Designing a nanobody against a DUF5666 protein

The target is a DUF5666 domain-containing protein from the bacterial phylum Nitrospirota. The site considered here combines strands, loops and a helical stretch near the C-terminus, with a mix of acidic, basic and nonpolar side chains.

Target sequence: MVSRLLLLTCFLISTTASAQDGGRHVLGTVTAIDEKHIEVRTPKGAAVSVKLTKQARFKDKDNPRSTEPPAVGDRVIIEATKENKILIAREVHYSSAAKKALLAAP

The starting binder is a nanobody (VHH) of 117 residues: EVQLVESGGGLVQPGGSLRLSCVGSGRGFSNASMGWYRQAPGQEPEFLARITVGGYPFYADSVKGRFTISRDLAKSTVYLQMDYLKPEDTAVYYCNAVNRAAGLSAWGQGTQVTVSS

The two are predicted to dock like this:
């Protein structure tokens, strides 16, 4: 009984891990993307905004040579740095099944 | 389900221009980001451009400054304006609609663009 409650509280602690906010990884689902920002919703439901600069690179696991950005609803892992409490994207990793479907045609 | 039909391909001389259209029908088109790709024989598909639901465009470096993506939600259409065309732009051009939150991923059948004297 008590040990199961302790496991649940450990999950809550992991959702506030500042290491991911501190400039390594932001995991989530894309809710918006424009010229200057990519917005994600984390698995815990938090909204996180990450700044895009011209140095940001988009990495599609299914097409490594592509520079295509992710779409709304894509799951992403954003490698970011934190400068003056602002997250700045360096690389955005995602998977694009849509391009894979095109390639499956003979 | 969304269906996409490309048109506007054809034969054009080097240095010329061509405007591709992609007409969408079905549920969810207005909430999809739209993209253009091309595939030349013996090559993998190449991303060219994508326009977000909010209207912001992204371009591959290979086509920046020559190609312009736009959309007209009232006509359910996305466009690719292609200027200063080169023989290496010869390919089948495909449009694509994506909204992963809604499970949408649709492709058109493609339109041939040939740039040759």

Every structure and binding outcome described here is computed, and none is measured. Each candidate adds one or more mutations to the best design so far and is compared with it. Mutations always belong to the binder, whose three variable loops are CDR1, CDR2 and CDR3, and numbering is sequential along each chain rather than by an antibody scheme. The starting design cannot be placed on the target with confidence.

Candidate 1. For the p.Tyr56His variant, predicted binding to the target deteriorates. The mutation replaces a phenol in CDR2 with a smaller, more polar imidazole ring. Neither version has a reliable position on the target, so contacts cannot explain the decline. The starting design stays.

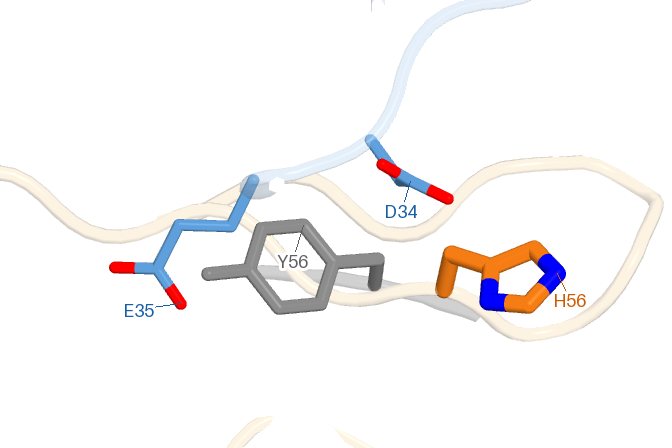
Close-up of p.Tyr56His, with the old side chain in gray, the new one in orange, and target residues Asp34 and Glu35 in blue. In every panel, a dashed line is a polar contact in that particular model; the discussion ignores those that don't recur across predictions.

Candidate 2. Introducing p.Ser30Gly/p.Arg100Ser/p.Ser105Arg into the binder lowers its predicted affinity. CDR1 gains a flexible glycine, while a positive charge moves along CDR3 from position 100 to 105. The binding arrangement remains uncertain, and the loss cannot be assigned to any one mutation. The set is dropped.

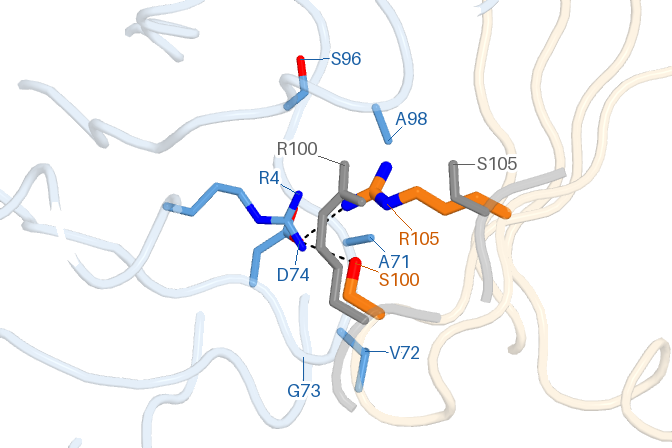
The p.Arg100Ser/p.Ser105Arg mutations, with target residues including Val72, Gly73, Asp74 and Ala98.

Candidate 3. Incorporating p.Tyr56Arg/p.Phe58Arg/p.Asn99Gln is expected to reduce affinity. Two aromatic rings in CDR2 become long, positively charged side chains, and an amide in CDR3 grows by one carbon. There are no trustworthy contacts to interpret, although added positive charge is evidently no remedy in this combination. The starting design remains in place.

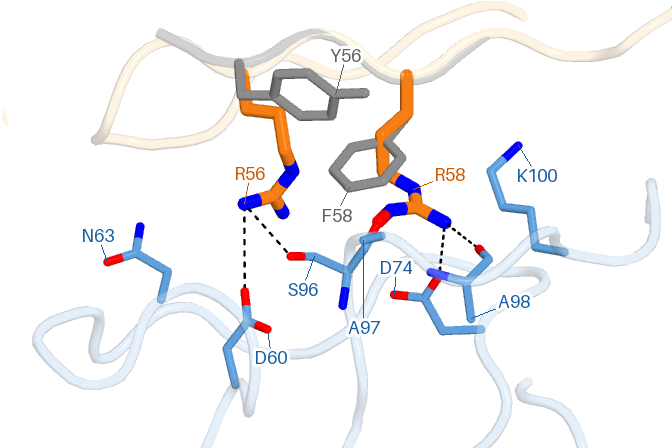
The p.Tyr56Arg/p.Phe58Arg mutations, with the old binder laid onto the new pose and target residues including Asp60, Asn63, Asp74 and Lys100.

Candidate 4. If p.Thr52Val/p.Phe58Ile/p.Asn96Leu goes ahead, the best design so far is predicted to remain the better binder. CDR2 loses a hydroxyl and an aromatic ring, and an amide just before CDR3 turns nonpolar. With neither design convincingly docked, the cause is unclear. These mutations are left behind.

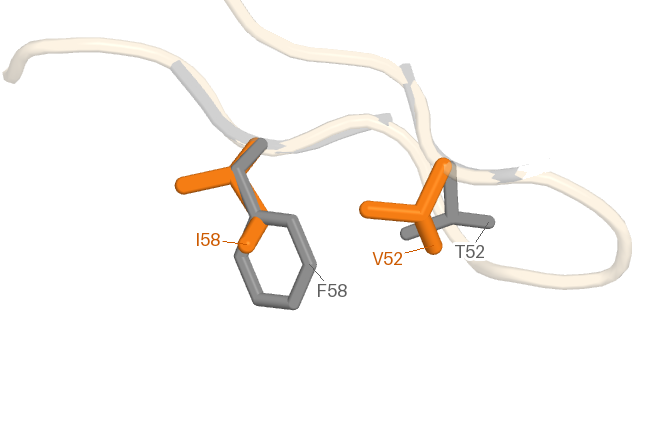
The p.Thr52Val/p.Phe58Ile mutations, with the old binder laid onto the new pose.

Candidate 5. For the p.Ser33Asp/p.Arg100Ser/p.Ser105Arg variant, predicted binding improves greatly, and a well-defined complex appears. In CDR1, Asp33 rests against target Ala71 and Val72 and hydrogen-bonds to the Val72 backbone. In CDR3, Ser100 lightly brushes target Val72, Gly73 and Asp74, while Arg105 lies against target Ala98. Candidate 2 has the same CDR3 mutations, so the difference comes from adding Asp33, keeping Ser30, or both. Asp33 is a plausible contributor, since a short carboxylate is well suited to accepting a hydrogen bond from an exposed backbone NH. All three mutations are carried forward.

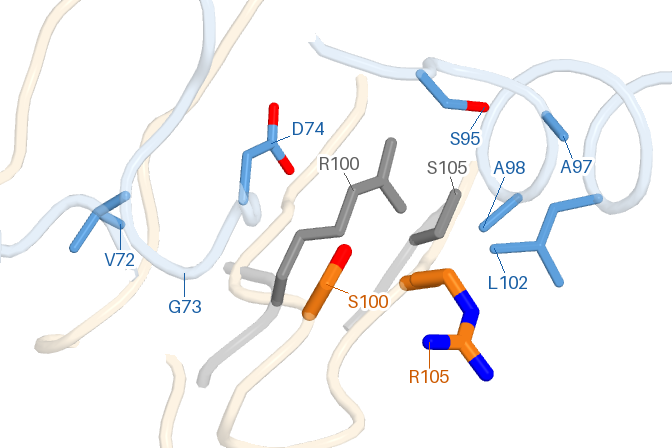
The p.Arg100Ser/p.Ser105Arg mutations, with target residues including Val72, Gly73, Asp74, Ala98 and Leu102.

Candidate 6. Introducing p.Arg105Thr raises the binder's computed affinity. Where Arg105 meets target Ala98, the shorter threonine in CDR3 settles against target Lys99 and Leu102. Tyr37 in the binder's framework also gains contact with target Lys100. A compact, neutral side chain may let the binder approach this lysine-bearing helix more comfortably than a long, positive one does. Thr105 joins the best design so far.

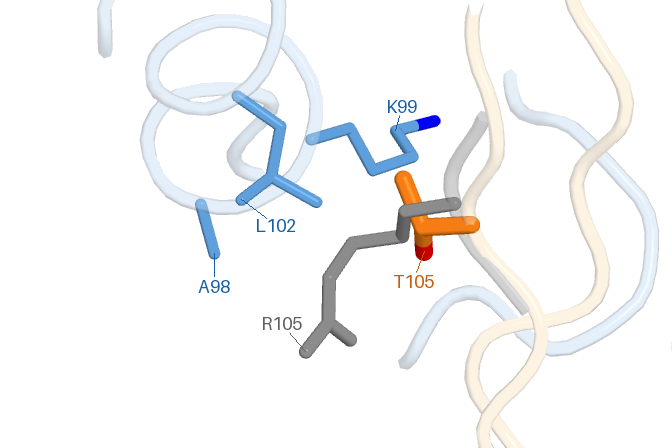
The p.Arg105Thr mutation beside target Ala98, Lys99 and Leu102.

Candidate 7. Incorporating p.Thr52Asp/p.Val98Tyr/p.Ser100Gln is predicted to reduce affinity sharply. Beforehand, Thr52 in CDR2 grazes target Ile33, Val98 in CDR3 sits against target Lys99, and Ser100 skims the target from Val72 to Asp74, as well as Lys99. Afterward, the binder has no dependable placement. The larger CDR3 side chains may crowd the interface, or the new aspartate may be repelled by target Asp34, but these effects cannot be separated. None of the mutations is kept.

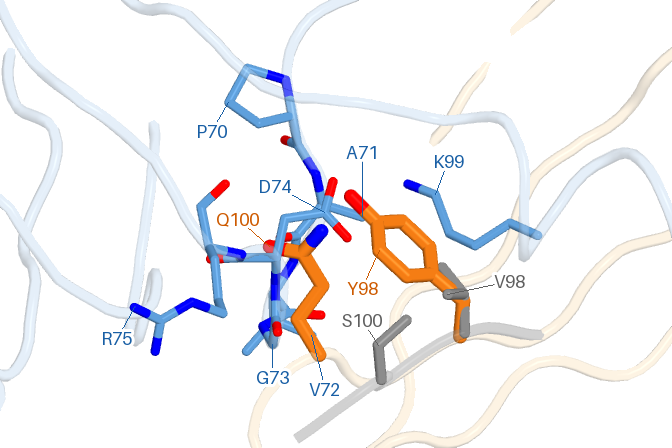
The p.Val98Tyr/p.Ser100Gln mutations laid onto the earlier design's pose, with target residues including Val72, Gly73, Asp74 and Lys99.

Candidate 8. If p.Asp33Ser/p.Phe58Met/p.Val98Pro goes ahead, the best design so far is expected to be the better binder by far. The mutations remove the CDR1 carboxylate that bonds to target Val72, the CDR2 ring that covers target Ile33, Asp34 and Pro69, and the CDR3 valine next to target Lys99. Proline also restricts the backbone and removes its NH. Any of these changes could explain why the modelled complex loses definition, and the set is discarded.

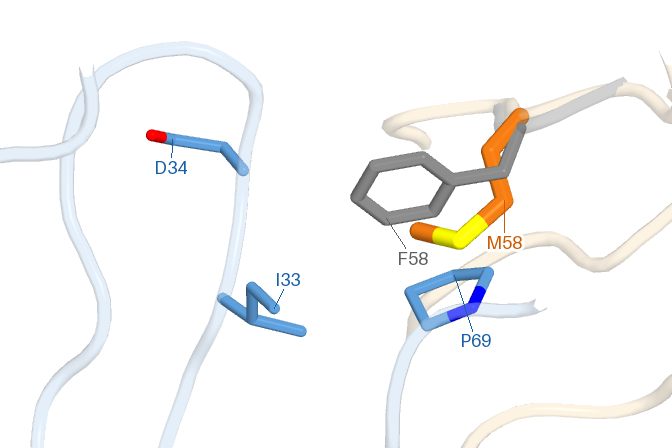
The p.Phe58Met mutation laid onto the earlier design's pose, with target Ile33, Asp34 and Pro69.

Candidate 9. For the p.Asn31Tyr/p.Phe58Ile/p.Ala101Gly variant, modelled binding deteriorates severely, and no reliable arrangement remains. Asn31 in CDR1 has only glancing contact with target Val72, but the other two residues are more involved. Binder Phe58 lies over target Ile33, Asp34 and Pro69, and Ala101 in CDR3 pairs backbone to backbone with target Gly73. Isoleucine lacks the flat aromatic face, glycine may loosen the loop, and tyrosine adds bulk, so the blame cannot be placed. The design stays as it is.

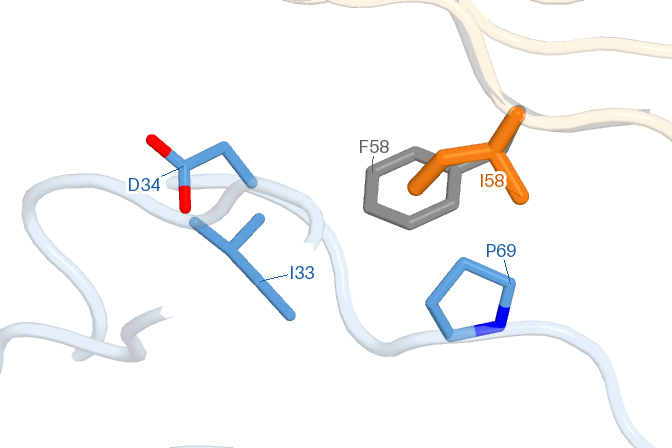
The p.Phe58Ile mutation laid onto the earlier design's pose, with target Ile33, Asp34 and Pro69.

Candidate 10. Introducing p.Tyr56Phe keeps predicted affinity about the same. Tyr56 in CDR2 leans on target Asp34 and Glu35 and hydrogen-bonds to Glu35. Phenylalanine preserves the packing but loses that bond. The hydroxyl therefore seems to add little, perhaps because water can satisfy the glutamate just as well. With no clear gain, Tyr56 is retained.

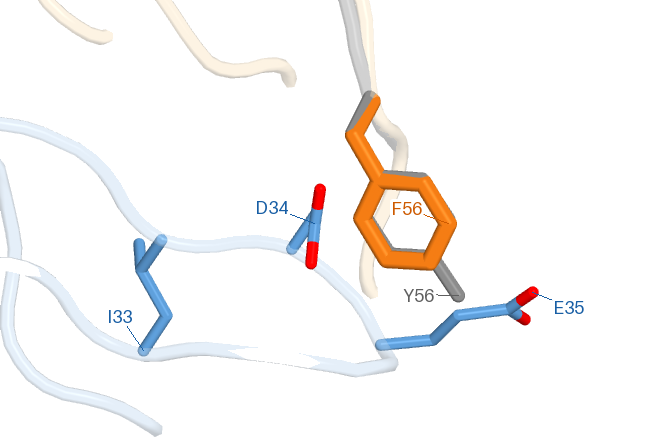
The p.Tyr56Phe mutation beside target Ile33, Asp34 and Glu35.

Candidate 11. Incorporating p.Thr52Asn is predicted to boost affinity. Threonine at this CDR2 position hardly reaches target Ile33, whereas asparagine, whose polar group extends farther, hydrogen-bonds to its backbone. The neighbors adjust as well: binder Arg50 gains a hydrogen bond to the backbone of target Pro70, and binder Phe58 leaves target Ile33 while picking up Glu35 and the target's own Phe58. Binder Tyr56 loses its packing with target Glu35. The benefit may come from both the new bond and this resettling. Asn52 is carried forward.

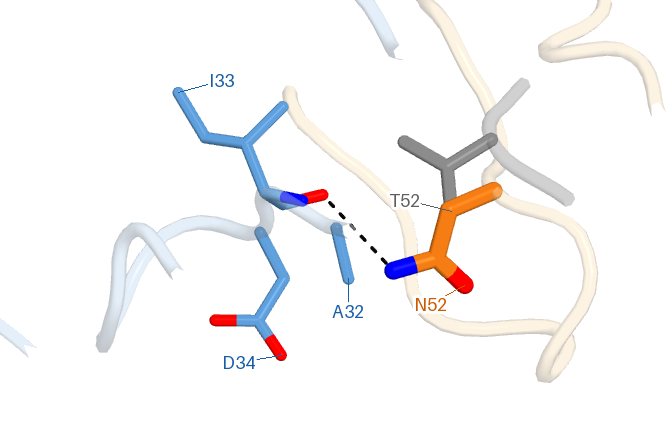
The p.Thr52Asn mutation beside target Ala32, Ile33 and Asp34.

Candidate 12. If p.Arg50Tyr goes ahead, the best design so far is predicted to remain much the stronger binder. Arg50 in CDR2 forms a salt bridge with target Glu68, hydrogen-bonds to the backbones of target Pro69 and Pro70, and rests on target Ala71. Tyrosine offers neither the charge nor the spread of hydrogen-bond donors, and the variant finds no convincing position. Those interactions appear to outweigh any cost of having arginine near the like charge of target Lys99. Arg50 stays.

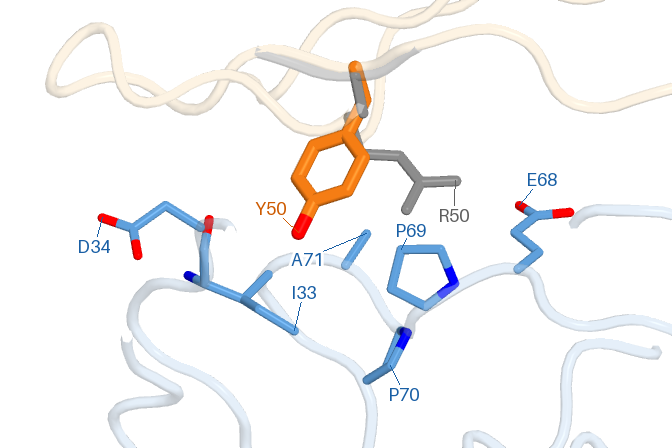
The p.Arg50Tyr mutation laid onto the earlier design's pose, with target residues including Glu68, Pro69, Pro70 and Ala71.

Candidate 13. For the p.Pro57Arg variant, computed binding deteriorates sharply, and the binder's placement becomes uncertain. Pro57 in CDR2 only grazes target Asp34 and Glu35, so direct contacts do not explain the loss, especially as arginine might seem a good partner for those acids. One possibility is that proline's rigid ring holds the loop in a shape its neighbors need. The proline is kept.

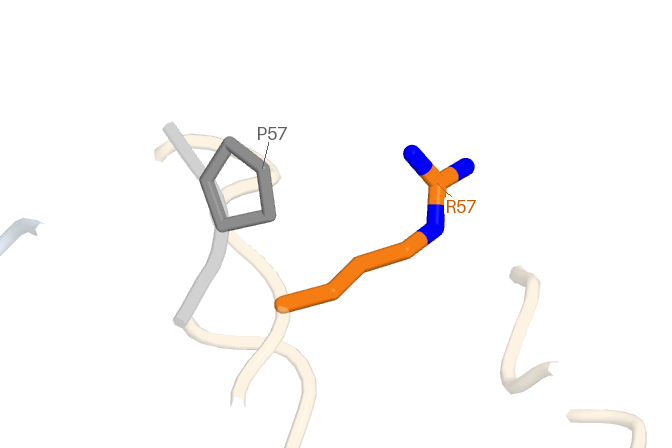
Close-up of the old and new side chains for p.Pro57Arg.

Candidate 14. Introducing p.Tyr56Trp leaves expected affinity essentially level. The larger indole lies against target Asp34, just as tyrosine does, and finds no additional partner. Together with candidate 10, this suggests that the position accepts several large aromatic side chains without rewarding extra size. Histidine fares worse in candidate 1, though in a different background. Tyr56 remains.

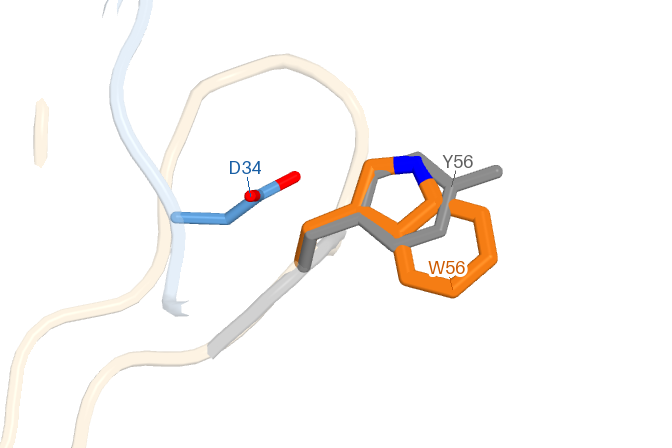
The p.Tyr56Trp mutation beside target Asp34.

Candidate 15. Incorporating p.Ala101Arg is expected to reduce affinity greatly. Ala101 in CDR3 nestles against target Gly73, and their backbones share a hydrogen bond. With arginine, the complex can no longer be modelled with confidence. Arginine has the same backbone groups, so its bulk or charge probably disturbs the close approach that this pairing requires. Ala101 is retained.

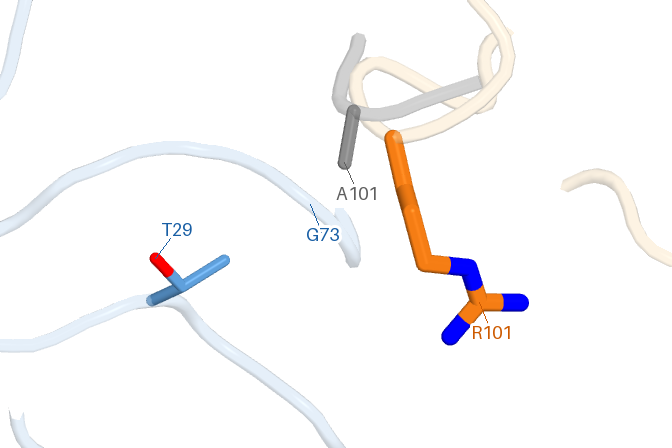
The p.Ala101Arg mutation with target Thr29 and Gly73.

Candidate 16. If p.Asn31Ser goes ahead, the best design so far is roughly matched in predicted binding. Both side chains make only faint contact with target Val72. This CDR1 position seems to lie at the rim of the interface, where one small polar residue can stand in for another. Asn31 stays.

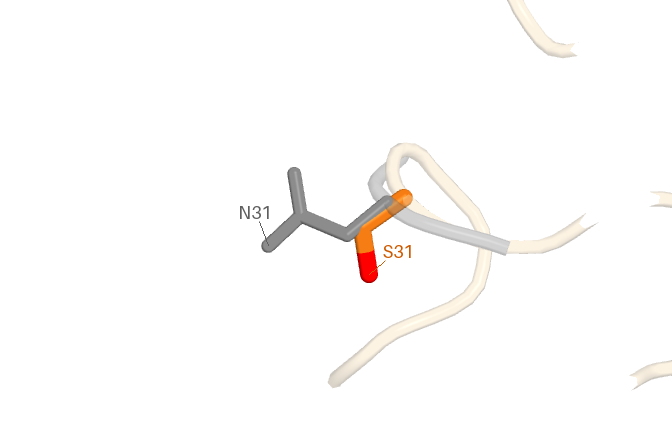
Close-up of the old and new side chains for p.Asn31Ser.

Candidate 17. For the p.Asp33Tyr variant, predicted binding deteriorates drastically. Asp33 in CDR1 fits against target Ala71 and Val72 and bonds to the Val72 backbone, while the tyrosine variant has no settled position. Because this mutation comes alone, it shows that position 33 matters in its own right. A bulky ring probably cannot fit where the short carboxylate meets the target's main chain. Asp33 is kept.

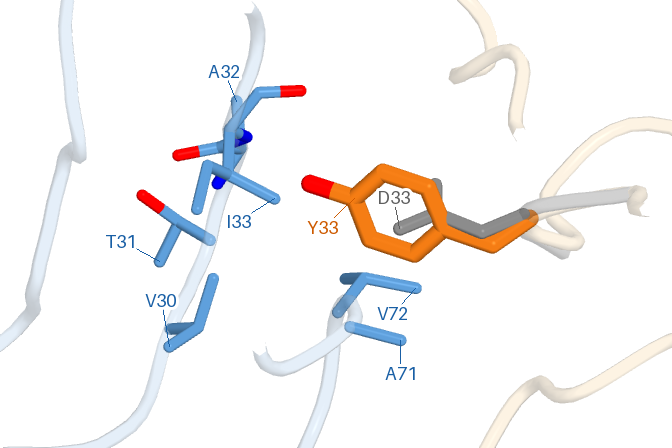
The p.Asp33Tyr mutation laid onto the earlier design's pose, with target residues including Ala32, Ile33, Ala71 and Val72.

Candidate 18. Introducing p.Asp33Tyr/p.Phe58Arg/p.Asn99Leu lowers computed affinity steeply and leaves the docking unresolved. Besides replacing Asp33, it removes the CDR2 ring that contacts target Asp34, Glu35, Phe58 and Pro69, and the CDR3 asparagine that touches target Val72. Candidate 17 shows that p.Asp33Tyr alone is enough for a large loss. The other two mutations do not rescue it, and their individual effects are unknown. The set is not adopted.

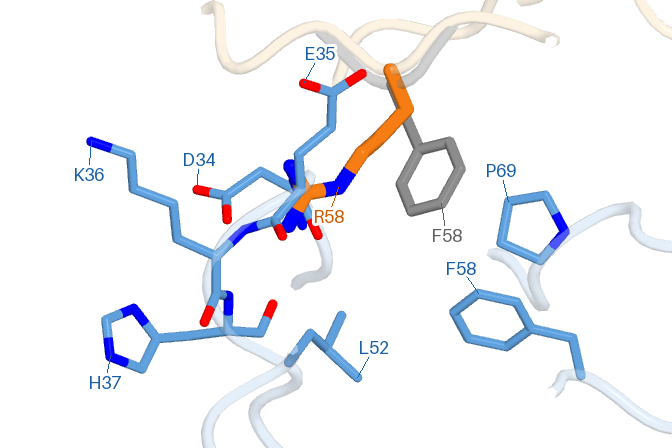
The p.Phe58Arg mutation laid onto the earlier design's pose, with target residues including Asp34, Glu35, Phe58 and Pro69.

The best design overall is candidate 11, which differs from the start by p.Ser33Asp/p.Thr52Asn/p.Arg100Ser/p.Ser105Thr. It is predicted to bind far better than the starting nanobody, and its interface is modelled with confidence.

Final sequence: EVQLVESGGGLVQPGGSLRLSCVGSGRGFSNADMGWYRQAPGQEPEFLARINVGGYPFYADSVKGRFTISRDLAKSTVYLQMDYLKPEDTAVYYCNAVNSAAGLTAWGQGTQVTVSS

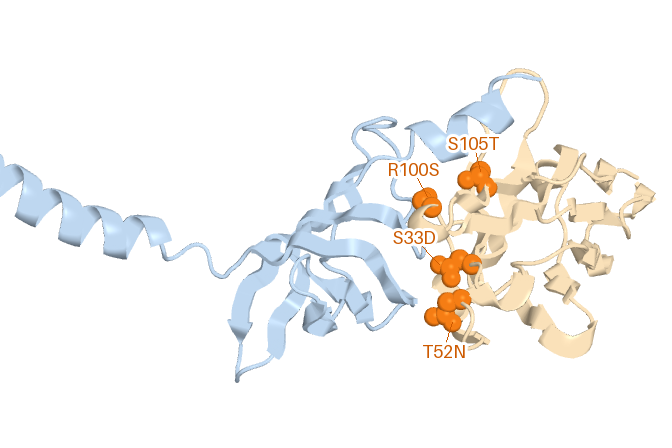
The whole final complex, with the target in pale blue, the binder in pale orange, and the side chains that differ from the start as orange spheres.

Above all, the predictions favor a binder that hydrogen-bonds to this target's exposed backbone. Short polar side chains suit positions 33 and 52, where aspartate reaches target Val72 and asparagine reaches target Ile33. Arginine suits position 50, engaging the backbone of target Pro69 and Pro70 along with the charge of Glu68. In CDR3, small residues are favored: Ser100 and Ala101 pair their backbones with target Val72 and Gly73, and Ser100 also bonds to target Asp74.

Around this center, the favored design keeps Pro57 and an aromatic Phe58 in CDR2, although every replacement of that phenylalanine comes with other mutations. Compact, neutral Val98 and Thr105 face target Lys99. The binder's framework contributes too, through positions that no candidate tests. Tyr37 and Phe47 meet target Glu68, Lys64 forms a salt bridge with target Glu35, and Pro45 and Trp107 cover leucines on the target's helix.

The predictions leave some freedom at binder position 31, where asparagine or serine serves, and at 56, where tyrosine, phenylalanine and tryptophan fare alike. They disfavor tyrosine at 33 or 50 and arginine at 57 or 101, and they prefer threonine to arginine at 105. Nearby acidic residues are not reason enough to add positive charge, and bulk is best avoided where short binder side chains sit close to the target's backbone.